# Antibody variants against ribosomal protein uL30

The target is uL30, a protein of the large ribosomal subunit, from Acidithiobacillus. The antibody Fv meets it at a site made of strands, a loop and neighbouring helical segments.

Target sequence: MEVTMTDRVRVTLVRSLIGVTEKHRATVRGIGLRHTWHSVERDLTPELQGMLAKVPYLLRWEVIR

Starting design: VH: QVQLVQSGAEVKKPGSSVKVSCKASGYTFSKYFIHWVRQAPGQGLEWMGEILPGMDFIDYNQRFKGRVTITADESTSTAYMELSSLRSEDTAVYYCARGEKIPAFYLDIWGQGTLVTVSS VL: DIVMTQTPLSLSVTPGQPASISCRSSQSLLGSDGRTELHWYLQKPGQSPQLLIYEVSNRFSGVPDRFSGSGSGTDFTLKISRVEAEDVGVYYCMQMFQTPYTFGQGTKLEIK

Backbone model:
């Protein structure tokens, strides 16, 4: 499969936001996640990649079609 | 060789505090969680809390909140657990364990345990 | 808190015979991503716990293939196809789905 800028991903919040810094909580909200075990589907843009890299310990994500 | 080496056994009086150390080697300390788990004599396992070194993330089991402090020192690759206001029921073996953050959250490497005895 | 309930709490097995340990959670451990943070540990006499099975059914490195895990949702099983003397100890299931992370009460396996 060819990887493109339009790949889609499913991003899941897998840890509680209790005890997380406000900066990291804001990043999670920017991804579109509001509570633990919430998932969103998004295009894998450079902006999203940057957000995923900031809070890797809170997220599990995978490429979808 | 990945390992976690804990400080030696301690005997404490009620009302005092204990600080147990857990020195990591053989891996990148800041990339994995360190969890603390205790086991009273003849009893099961009880999770106390976790820390991700270098990410300012710590989470405590609510039943220990206010008495437990978990810290880490990246320069020495060492995690610490301090339990205050000790009581006889805090007599237990205290373990540190390494946890994955991705792709799964299991505890793959355990320290040897530190016996803390609280007696009057 | 998620309560993990193991049955039986004690098991006495003739060498070479199978053993089965049940673990039930008070709520589903199925993540919205389809994964299940349910793990099994063995604590041999005088030792620290060691990981056997992660995410329900995956054997950890170095674990003999006579150990297997299965289950979903709230009901999970650890099986030993042929019990050996080195399998003696206490088996714990653990959920890492939601803090506080919790263990079952343990199942002590003995050879008779």
């Amino acid at each position: 499969m060819e990887v493109t800028m339009t790949d889609r991903v499913r991003v899941t919040l897998v840890r509680s936001l209790i005890g997380v810094t406000e900066k990291h909580r804001a990043t999670v909200r920017g991804i579109g996640l509001r509570h633990t075990w919430h998932s969103v589907e998004r295009d894998l843009t450079p902006e999203l990649q940057g957000m995923l890299a900031k809070v890797p310990y809170l997220l599990r994500w995978e490429v979808i079609r | 060789q990945v390992q976690l080496v804990q400080s030696g056994a301690e005997v404490k009086k009620p009302g005092s505090s204990v600080k147990v150390s857990c020195k990591a080697s053989g891996y990148t300390f800041s990339k994995y969680f360190i969890h603390w788990v205790r086991q009273a004599p003849g009893q099961g396992l009880e999770w106390m809390g976790e820390i991700l070194p270098g990410m300012d993330f710590i989470d405590y089991n609510q039943r220990f909140k206010g008495r437990v402090t978990i810290t880490a020192d990246e320069s020495t690759s060492t995690a610490y657990m301090e339990l205050s206001s000790l009581r006889s029921e805090d007599t237990a073996v205290y373990y540190c364990a390494r946890g994955e953050k991705i792709p799964a959250f299991y505890l793959d490497i355990w320290g040897q345990g530190t016996l803390v005895t609280v007696s009057s | 808190d998620i309560v993990m309930t193991q049955t039986p709490l004690s098991l006495s097995v003739t060498p070479g015979q199978p053993a089965s340990i049940s673990c039930r959670s008070s709520q589903s451990l199925l993540g919205s991503d389809g994964r299940t943070e349910l793990h099994w540990y063995l604590q041999k006499p005088g030792q620290s716990p060691q990981l056997l099975i992660y995410e329900v059914s995956n054997r950890f490195s170095g674990v003999p293939d006579r150990f297997s895990g299965s289950g979903s949702g709230t009901d999970f099983t650890l099986k030993i196809s042929r019990v050996e003397a080195e399998d003696v100890g206490v088996y714990y299931c653990m959920q890492m789905f939601q803090t506080p992370y919790t263990f079952g009460q343990g199942t002590k396996l003995e050879i008779k």

All structures and binding outcomes here are computed, not measured. Antibody residues carry the prefix VH or VL and are numbered sequentially along each chain; unprefixed residues belong to the target. Each variant is made from, and compared with, the current lead, initially the starting design.

## 1. VL G31A

VL G31, in CDR-L1, only grazes W37. In what direction, if any, would alanine move predicted binding?

Result: Downward. The variant cannot be placed reliably, so its contacts are unknown. The loop may need glycine's small size or backbone freedom.

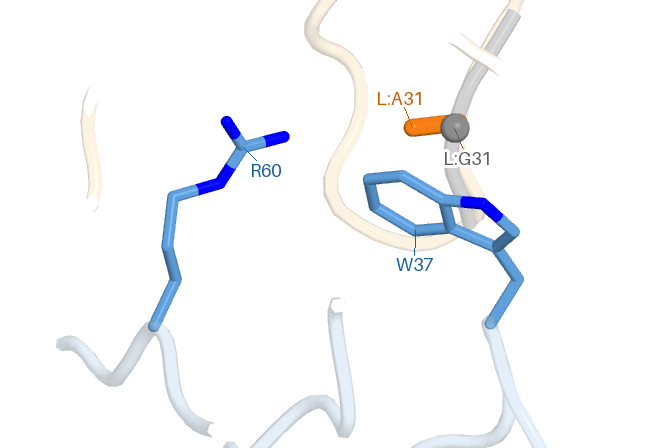
VL G31A near W37 and R60, with the old residue gray, the new one orange and target residues blue. Dashes in these pictures mark polar contacts in a single prediction; the discussion ignores those that don't recur across predictions.

## 2. VH F105L

VH F105, in CDR-H3, rests against V14. How does leucine change predicted affinity?

Result: It raises it, and this variant becomes the current lead. Leucine touches both V14 and W37. VH P103 gains packing against R60 and VL E37 against W37, while VL Y101 loses its hydrogen bond to R15. A smaller hydrophobic side chain may let the surfaces settle closer.

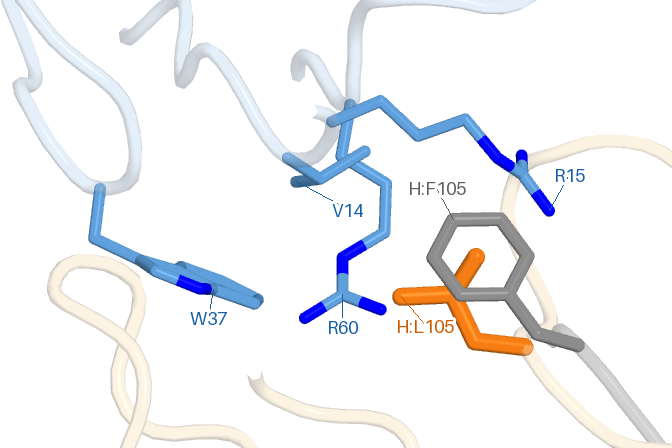
VH F105L with V14, R15, W37 and R60.

## 3. VH F33Q

VH F33, in CDR-H1, lies against R15 and Y57. Does glutamine sacrifice binding strength?

Result: Yes, a great deal of predicted strength is lost, and no dependable pose emerges. A polar amide probably cannot replace the broad face that a ring offers arginine and tyrosine.

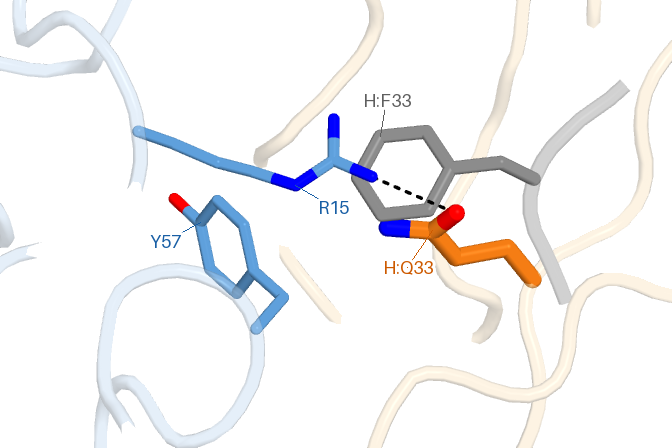
VH F33Q beside R15 and Y57.

## 4. VH M55Y

VH M55, in CDR-H2, contacts Y57. Is there any binding penalty from tyrosine?

Result: None; the prediction is a bonus, and the mutation is carried forward. Tyrosine keeps the Y57 contact and adds P56. Aromatic rings pack well against proline, which may explain the gain.

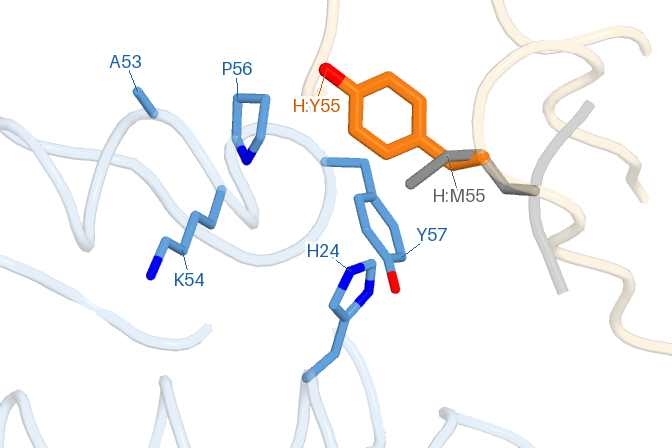
VH M55Y with H24, A53, K54, P56 and Y57.

## 5. VL E37D

VL E37, in CDR-L1, touches W37 and forms a salt bridge with R60. Would the aspartate variant bind less well than the current lead?

Result: Yes, it is predicted to bind less well. The salt bridge survives, but the W37 contact goes. VH L105 leaves V14 and W37, and VH P103 loses a backbone hydrogen bond to R15, although VL Y101 regains its bond there. The shorter acid may reach R60 only by shifting the interface.

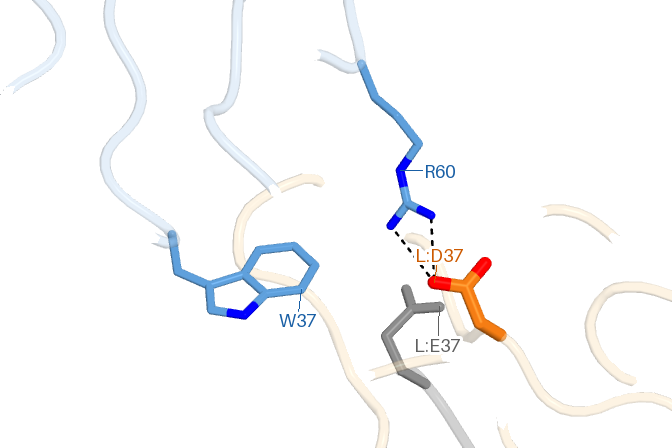
VL E37D beside W37 and R60.

## 6. VH F57L

VH F57, in CDR-H2, sits against R15, V20 and Y57. Does leucine improve binding?

Result: No, it makes predicted binding much worse. Leucine touches G19, V20 and Y57 but misses R15. VH Y55 loses P56, while VH P103 loses L59 and switches its backbone hydrogen bond from R15 to R60. The ring probably helps seat the surrounding loops.

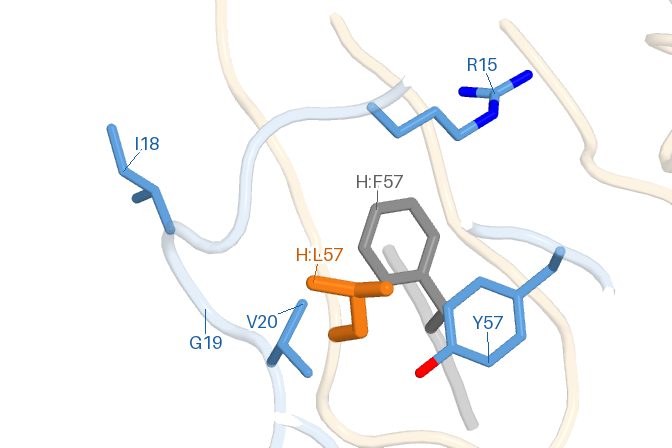
VH F57L with R15, I18, G19, V20 and Y57.

## 7. VH F57I

The current lead still has VH F57 against R15, V20 and Y57. In what direction, if any, would isoleucine move predicted binding?

Result: Sharply downward, with no trustworthy placement on the target. Two aliphatic replacements fare badly, suggesting that this position needs a flat ring as well as hydrophobicity.

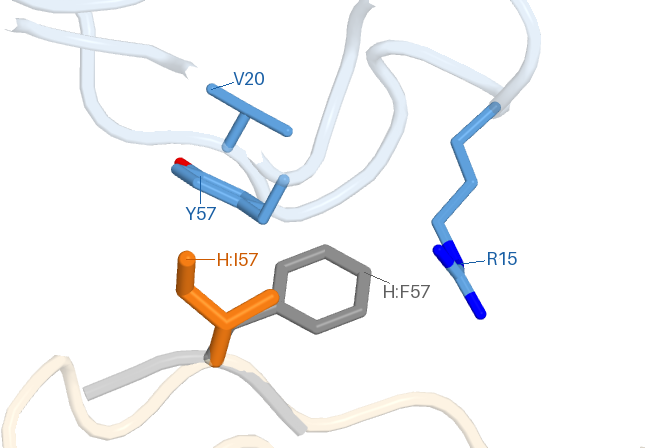
VH F57I laid onto the current lead's pose, with R15, V20 and Y57.

## 8. VH L52I

VH L52, in CDR-H2, leans on Y57. How does isoleucine change predicted affinity?

Result: It raises it, and the mutation joins the current lead. Isoleucine also touches Y57, so the contacts do not explain the gain. Branching nearer the backbone might steady the loop.

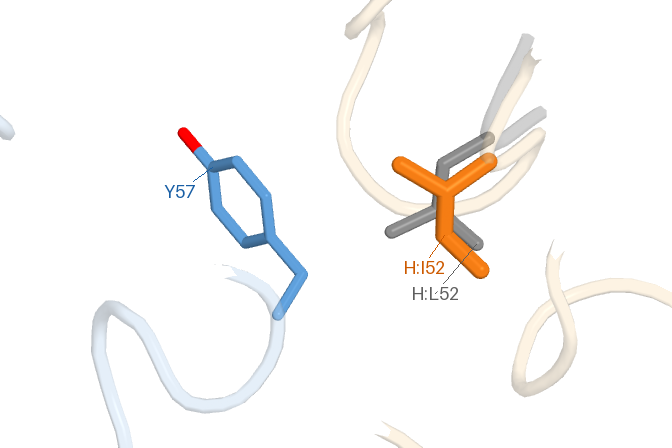
VH L52I beside Y57.

## 9. VH I102V

VH I102, in CDR-H3, meets P56 and Y57. Does valine sacrifice binding strength?

Result: Yes, predicted strength drops. Both contacts remain, leaving no obvious cause, though valine, one carbon smaller, may fill the space less snugly.

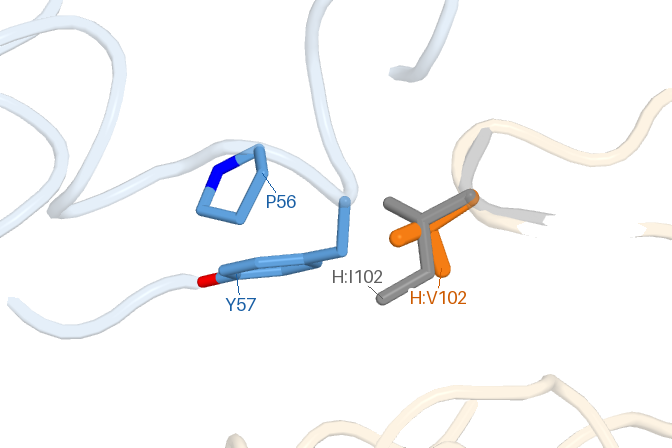
VH I102V beside P56 and Y57.

## 10. VH P103R

VH P103, in CDR-H3, nestles among V14, Y57, L59 and R60. Is there any binding penalty from arginine?

Result: Yes, a penalty is predicted. Arginine merely brushes R60, and VH A104 loses its backbone hydrogen bond to R15. Compact proline probably shapes the loop and suits this largely nonpolar patch better than a long, charged chain.

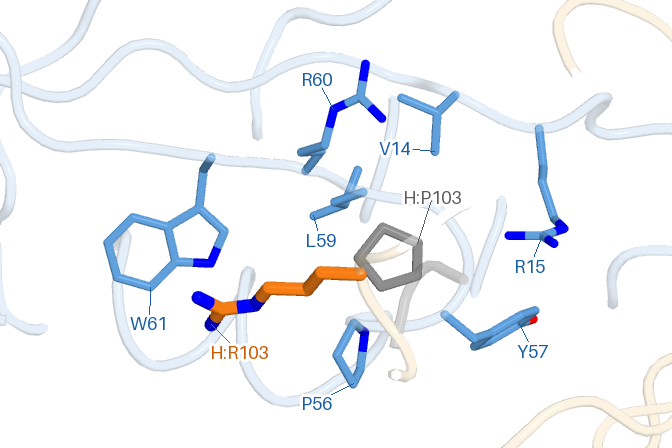
VH P103R with V14, R15, P56, Y57, L59, R60 and W61.

## 11. VH Y55L

VH Y55, in CDR-H2, covers P56 and Y57. Would the leucine variant bind less well than the current lead?

Result: Yes, it is predicted to bind far less well, and its pose is uncertain. Tyrosine outperforms both methionine and leucine, so the reach and flat surface of its ring probably matter.

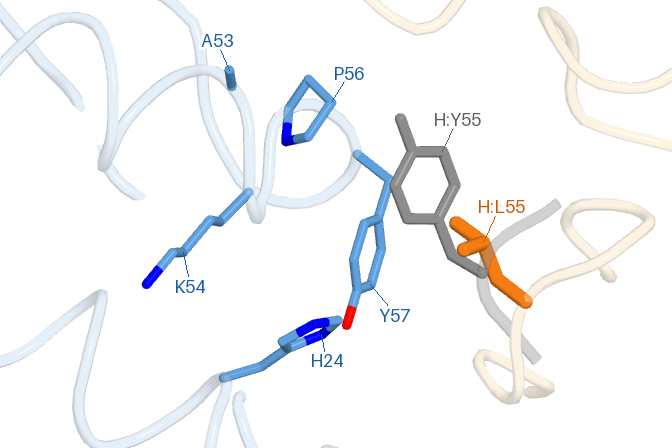
VH Y55L laid onto the current lead's pose, with H24, A53, K54, P56 and Y57.

## 12. VL F97N

VL F97, in CDR-L3, presses against W37 and makes a backbone hydrogen bond to it. Does asparagine improve binding?

Result: No, computed binding is much worse, and the complex has no reliable arrangement. Asparagine could in principle make the same backbone bond, which points to lost ring packing as the cause.

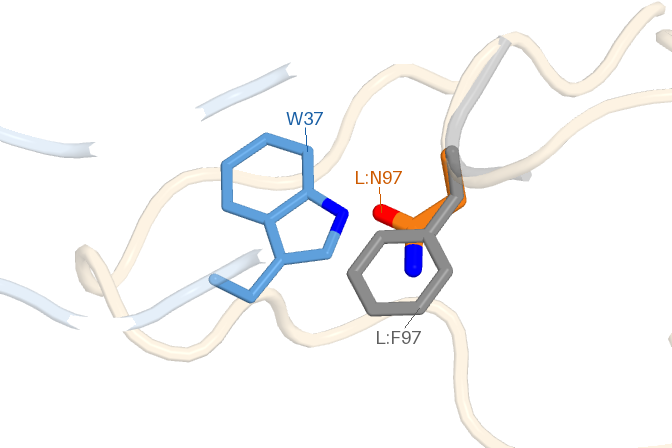
VL F97N laid onto the current lead's pose, beside W37.

## 13. VL R35S

VL R35, in CDR-L1, lies against R60 although both are positively charged. In what direction, if any, would serine move predicted binding?

Result: Steeply downward, and no credible pose is found. Arginines can stack despite their charge, especially with acids nearby, so the packing may be worth more than the repulsion costs.

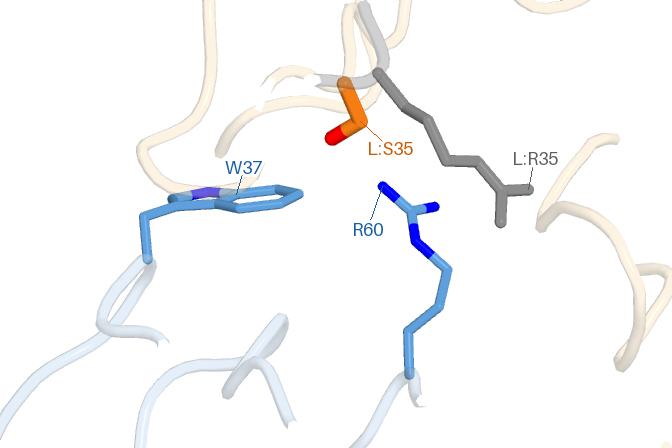
VL R35S laid onto the current lead's pose, with W37 and R60.

## 14. VL E37M

VL E37 pairs with R60 and contacts W37. How does methionine change predicted affinity?

Result: It lowers it greatly. Methionine cannot form the salt bridge and hardly reaches R60. VH L105 loses V14, and the hydrogen bonds from VH A104 to R15 and VL S32 to S39 disappear, though VL Y101 bonds to R15 again. Given the milder loss with aspartate, charge seems to matter most here and length second.

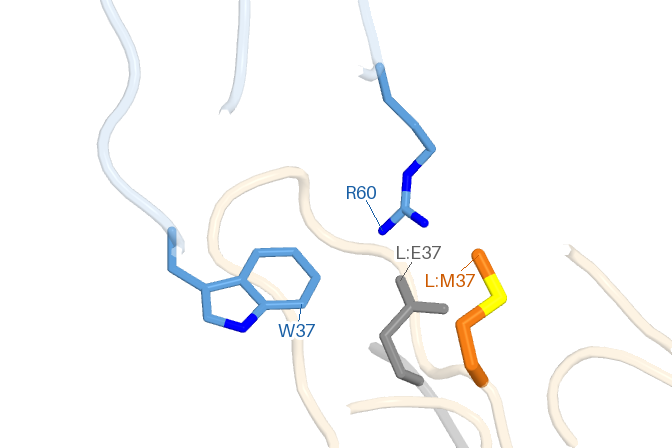
VL E37M beside W37 and R60.

## 15. VL S32Y

VL S32, in CDR-L1, touches W37 and hydrogen-bonds to its backbone and to S39. Does tyrosine sacrifice binding strength?

Result: Yes, the predicted loss is large, and the binding geometry is unresolved. Tyrosine is probably too bulky to put its hydroxyl where serine's sits, close against the strand.

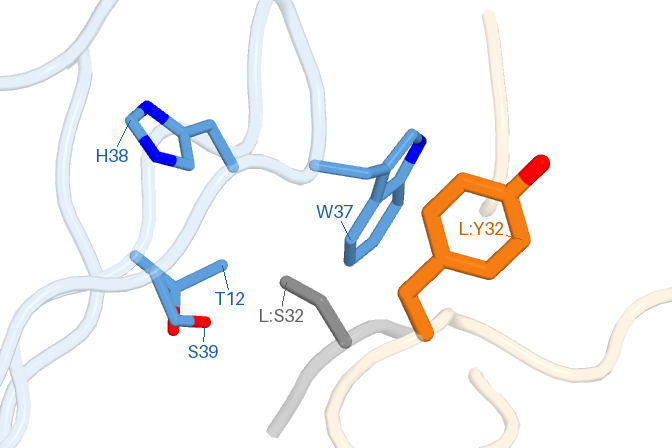
VL S32Y with T12, W37, H38 and S39.

## 16. VL E55D

VL E55, in CDR-L2, has only glancing contact with R60. Is there any binding penalty from aspartate?

Result: Yes, a heavy predicted penalty, with no well-defined pose. So slight a contact does not explain it. Glutamate's length may help organize the charged residues around R60.

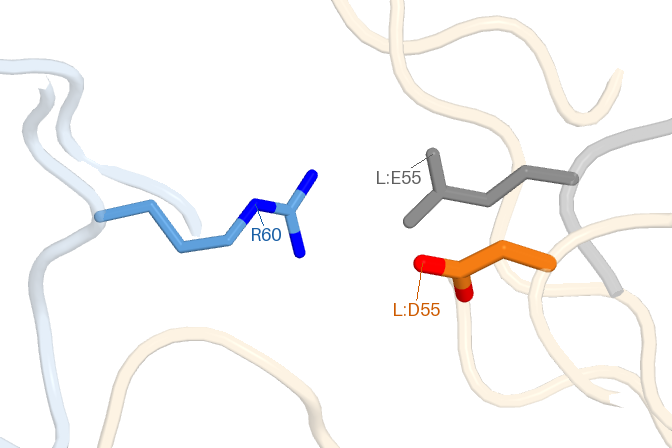
VL E55D near R60.

## 17. VL R35E

VL R35 rests against the like-charged R60. Would the glutamate variant, with its opposite charge, bind less well than the current lead?

Result: Yes, it is predicted to bind far less well and cannot be positioned with confidence. As with serine, arginine's packing may be missed. Another acid might also repel VL D33 and VL E37, which already pair with R60.

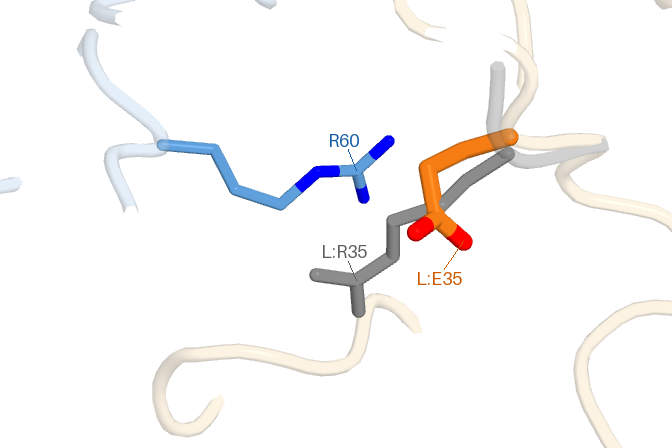
VL R35E laid onto the current lead's pose, beside R60.

## The final design

The best design of the series carries VH F105L, VH M55Y and VH L52I. It is predicted to bind far better than the starting design, and confidence in its modelled interface is moderate.

Final design: VH: QVQLVQSGAEVKKPGSSVKVSCKASGYTFSKYFIHWVRQAPGQGLEWMGEIIPGYDFIDYNQRFKGRVTITADESTSTAYMELSSLRSEDTAVYYCARGEKIPALYLDIWGQGTLVTVSS VL: DIVMTQTPLSLSVTPGQPASISCRSSQSLLGSDGRTELHWYLQKPGQSPQLLIYEVSNRFSGVPDRFSGSGSGTDFTLKISRVEAEDVGVYYCMQMFQTPYTFGQGTKLEIK

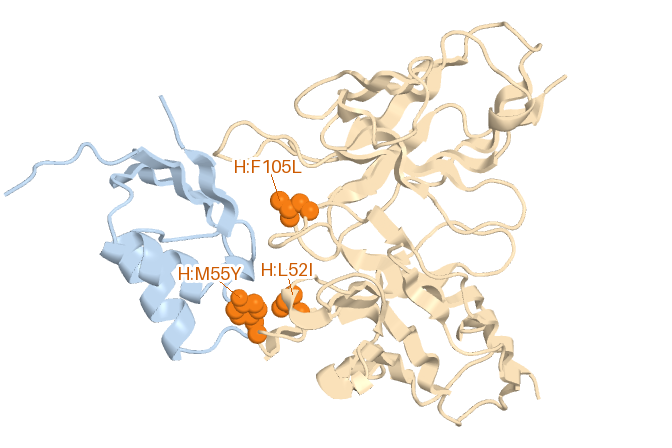
The whole final complex, with the target pale blue, the antibody pale orange and the side chains changed from the start as orange spheres.

## What this target wants from a binder

Around the target's helical P56 and Y57 and the loop bearing R15 and V20, the predictions favor aromatic rings at VH 33, VH 55 and VH 57, supported by isoleucines at VH 52 and VH 102. Near V14 they favor proline at VH 103 and leucine at VH 105, where the larger phenylalanine does less well. R15 also takes a backbone hydrogen bond from VH A104 and a salt bridge from VH E50, though no variant alters either residue.

On the strands, the predictions favor phenylalanine at VL 97 against W37, a small hydrogen-bonding serine at VL 32 and glycine at VL 31. Around R60 they favor keeping the whole charged cluster: glutamates at VL 37 and VL 55 and arginine at VL 35, alongside the untested VL D33.

They disfavor replacing the four favored rings with aliphatic or polar side chains, shortening the glutamates or VH I102, and adding bulk at VL 31, VL 32 or VH 103. They also argue against removing VL R35 simply because it sits beside a like charge.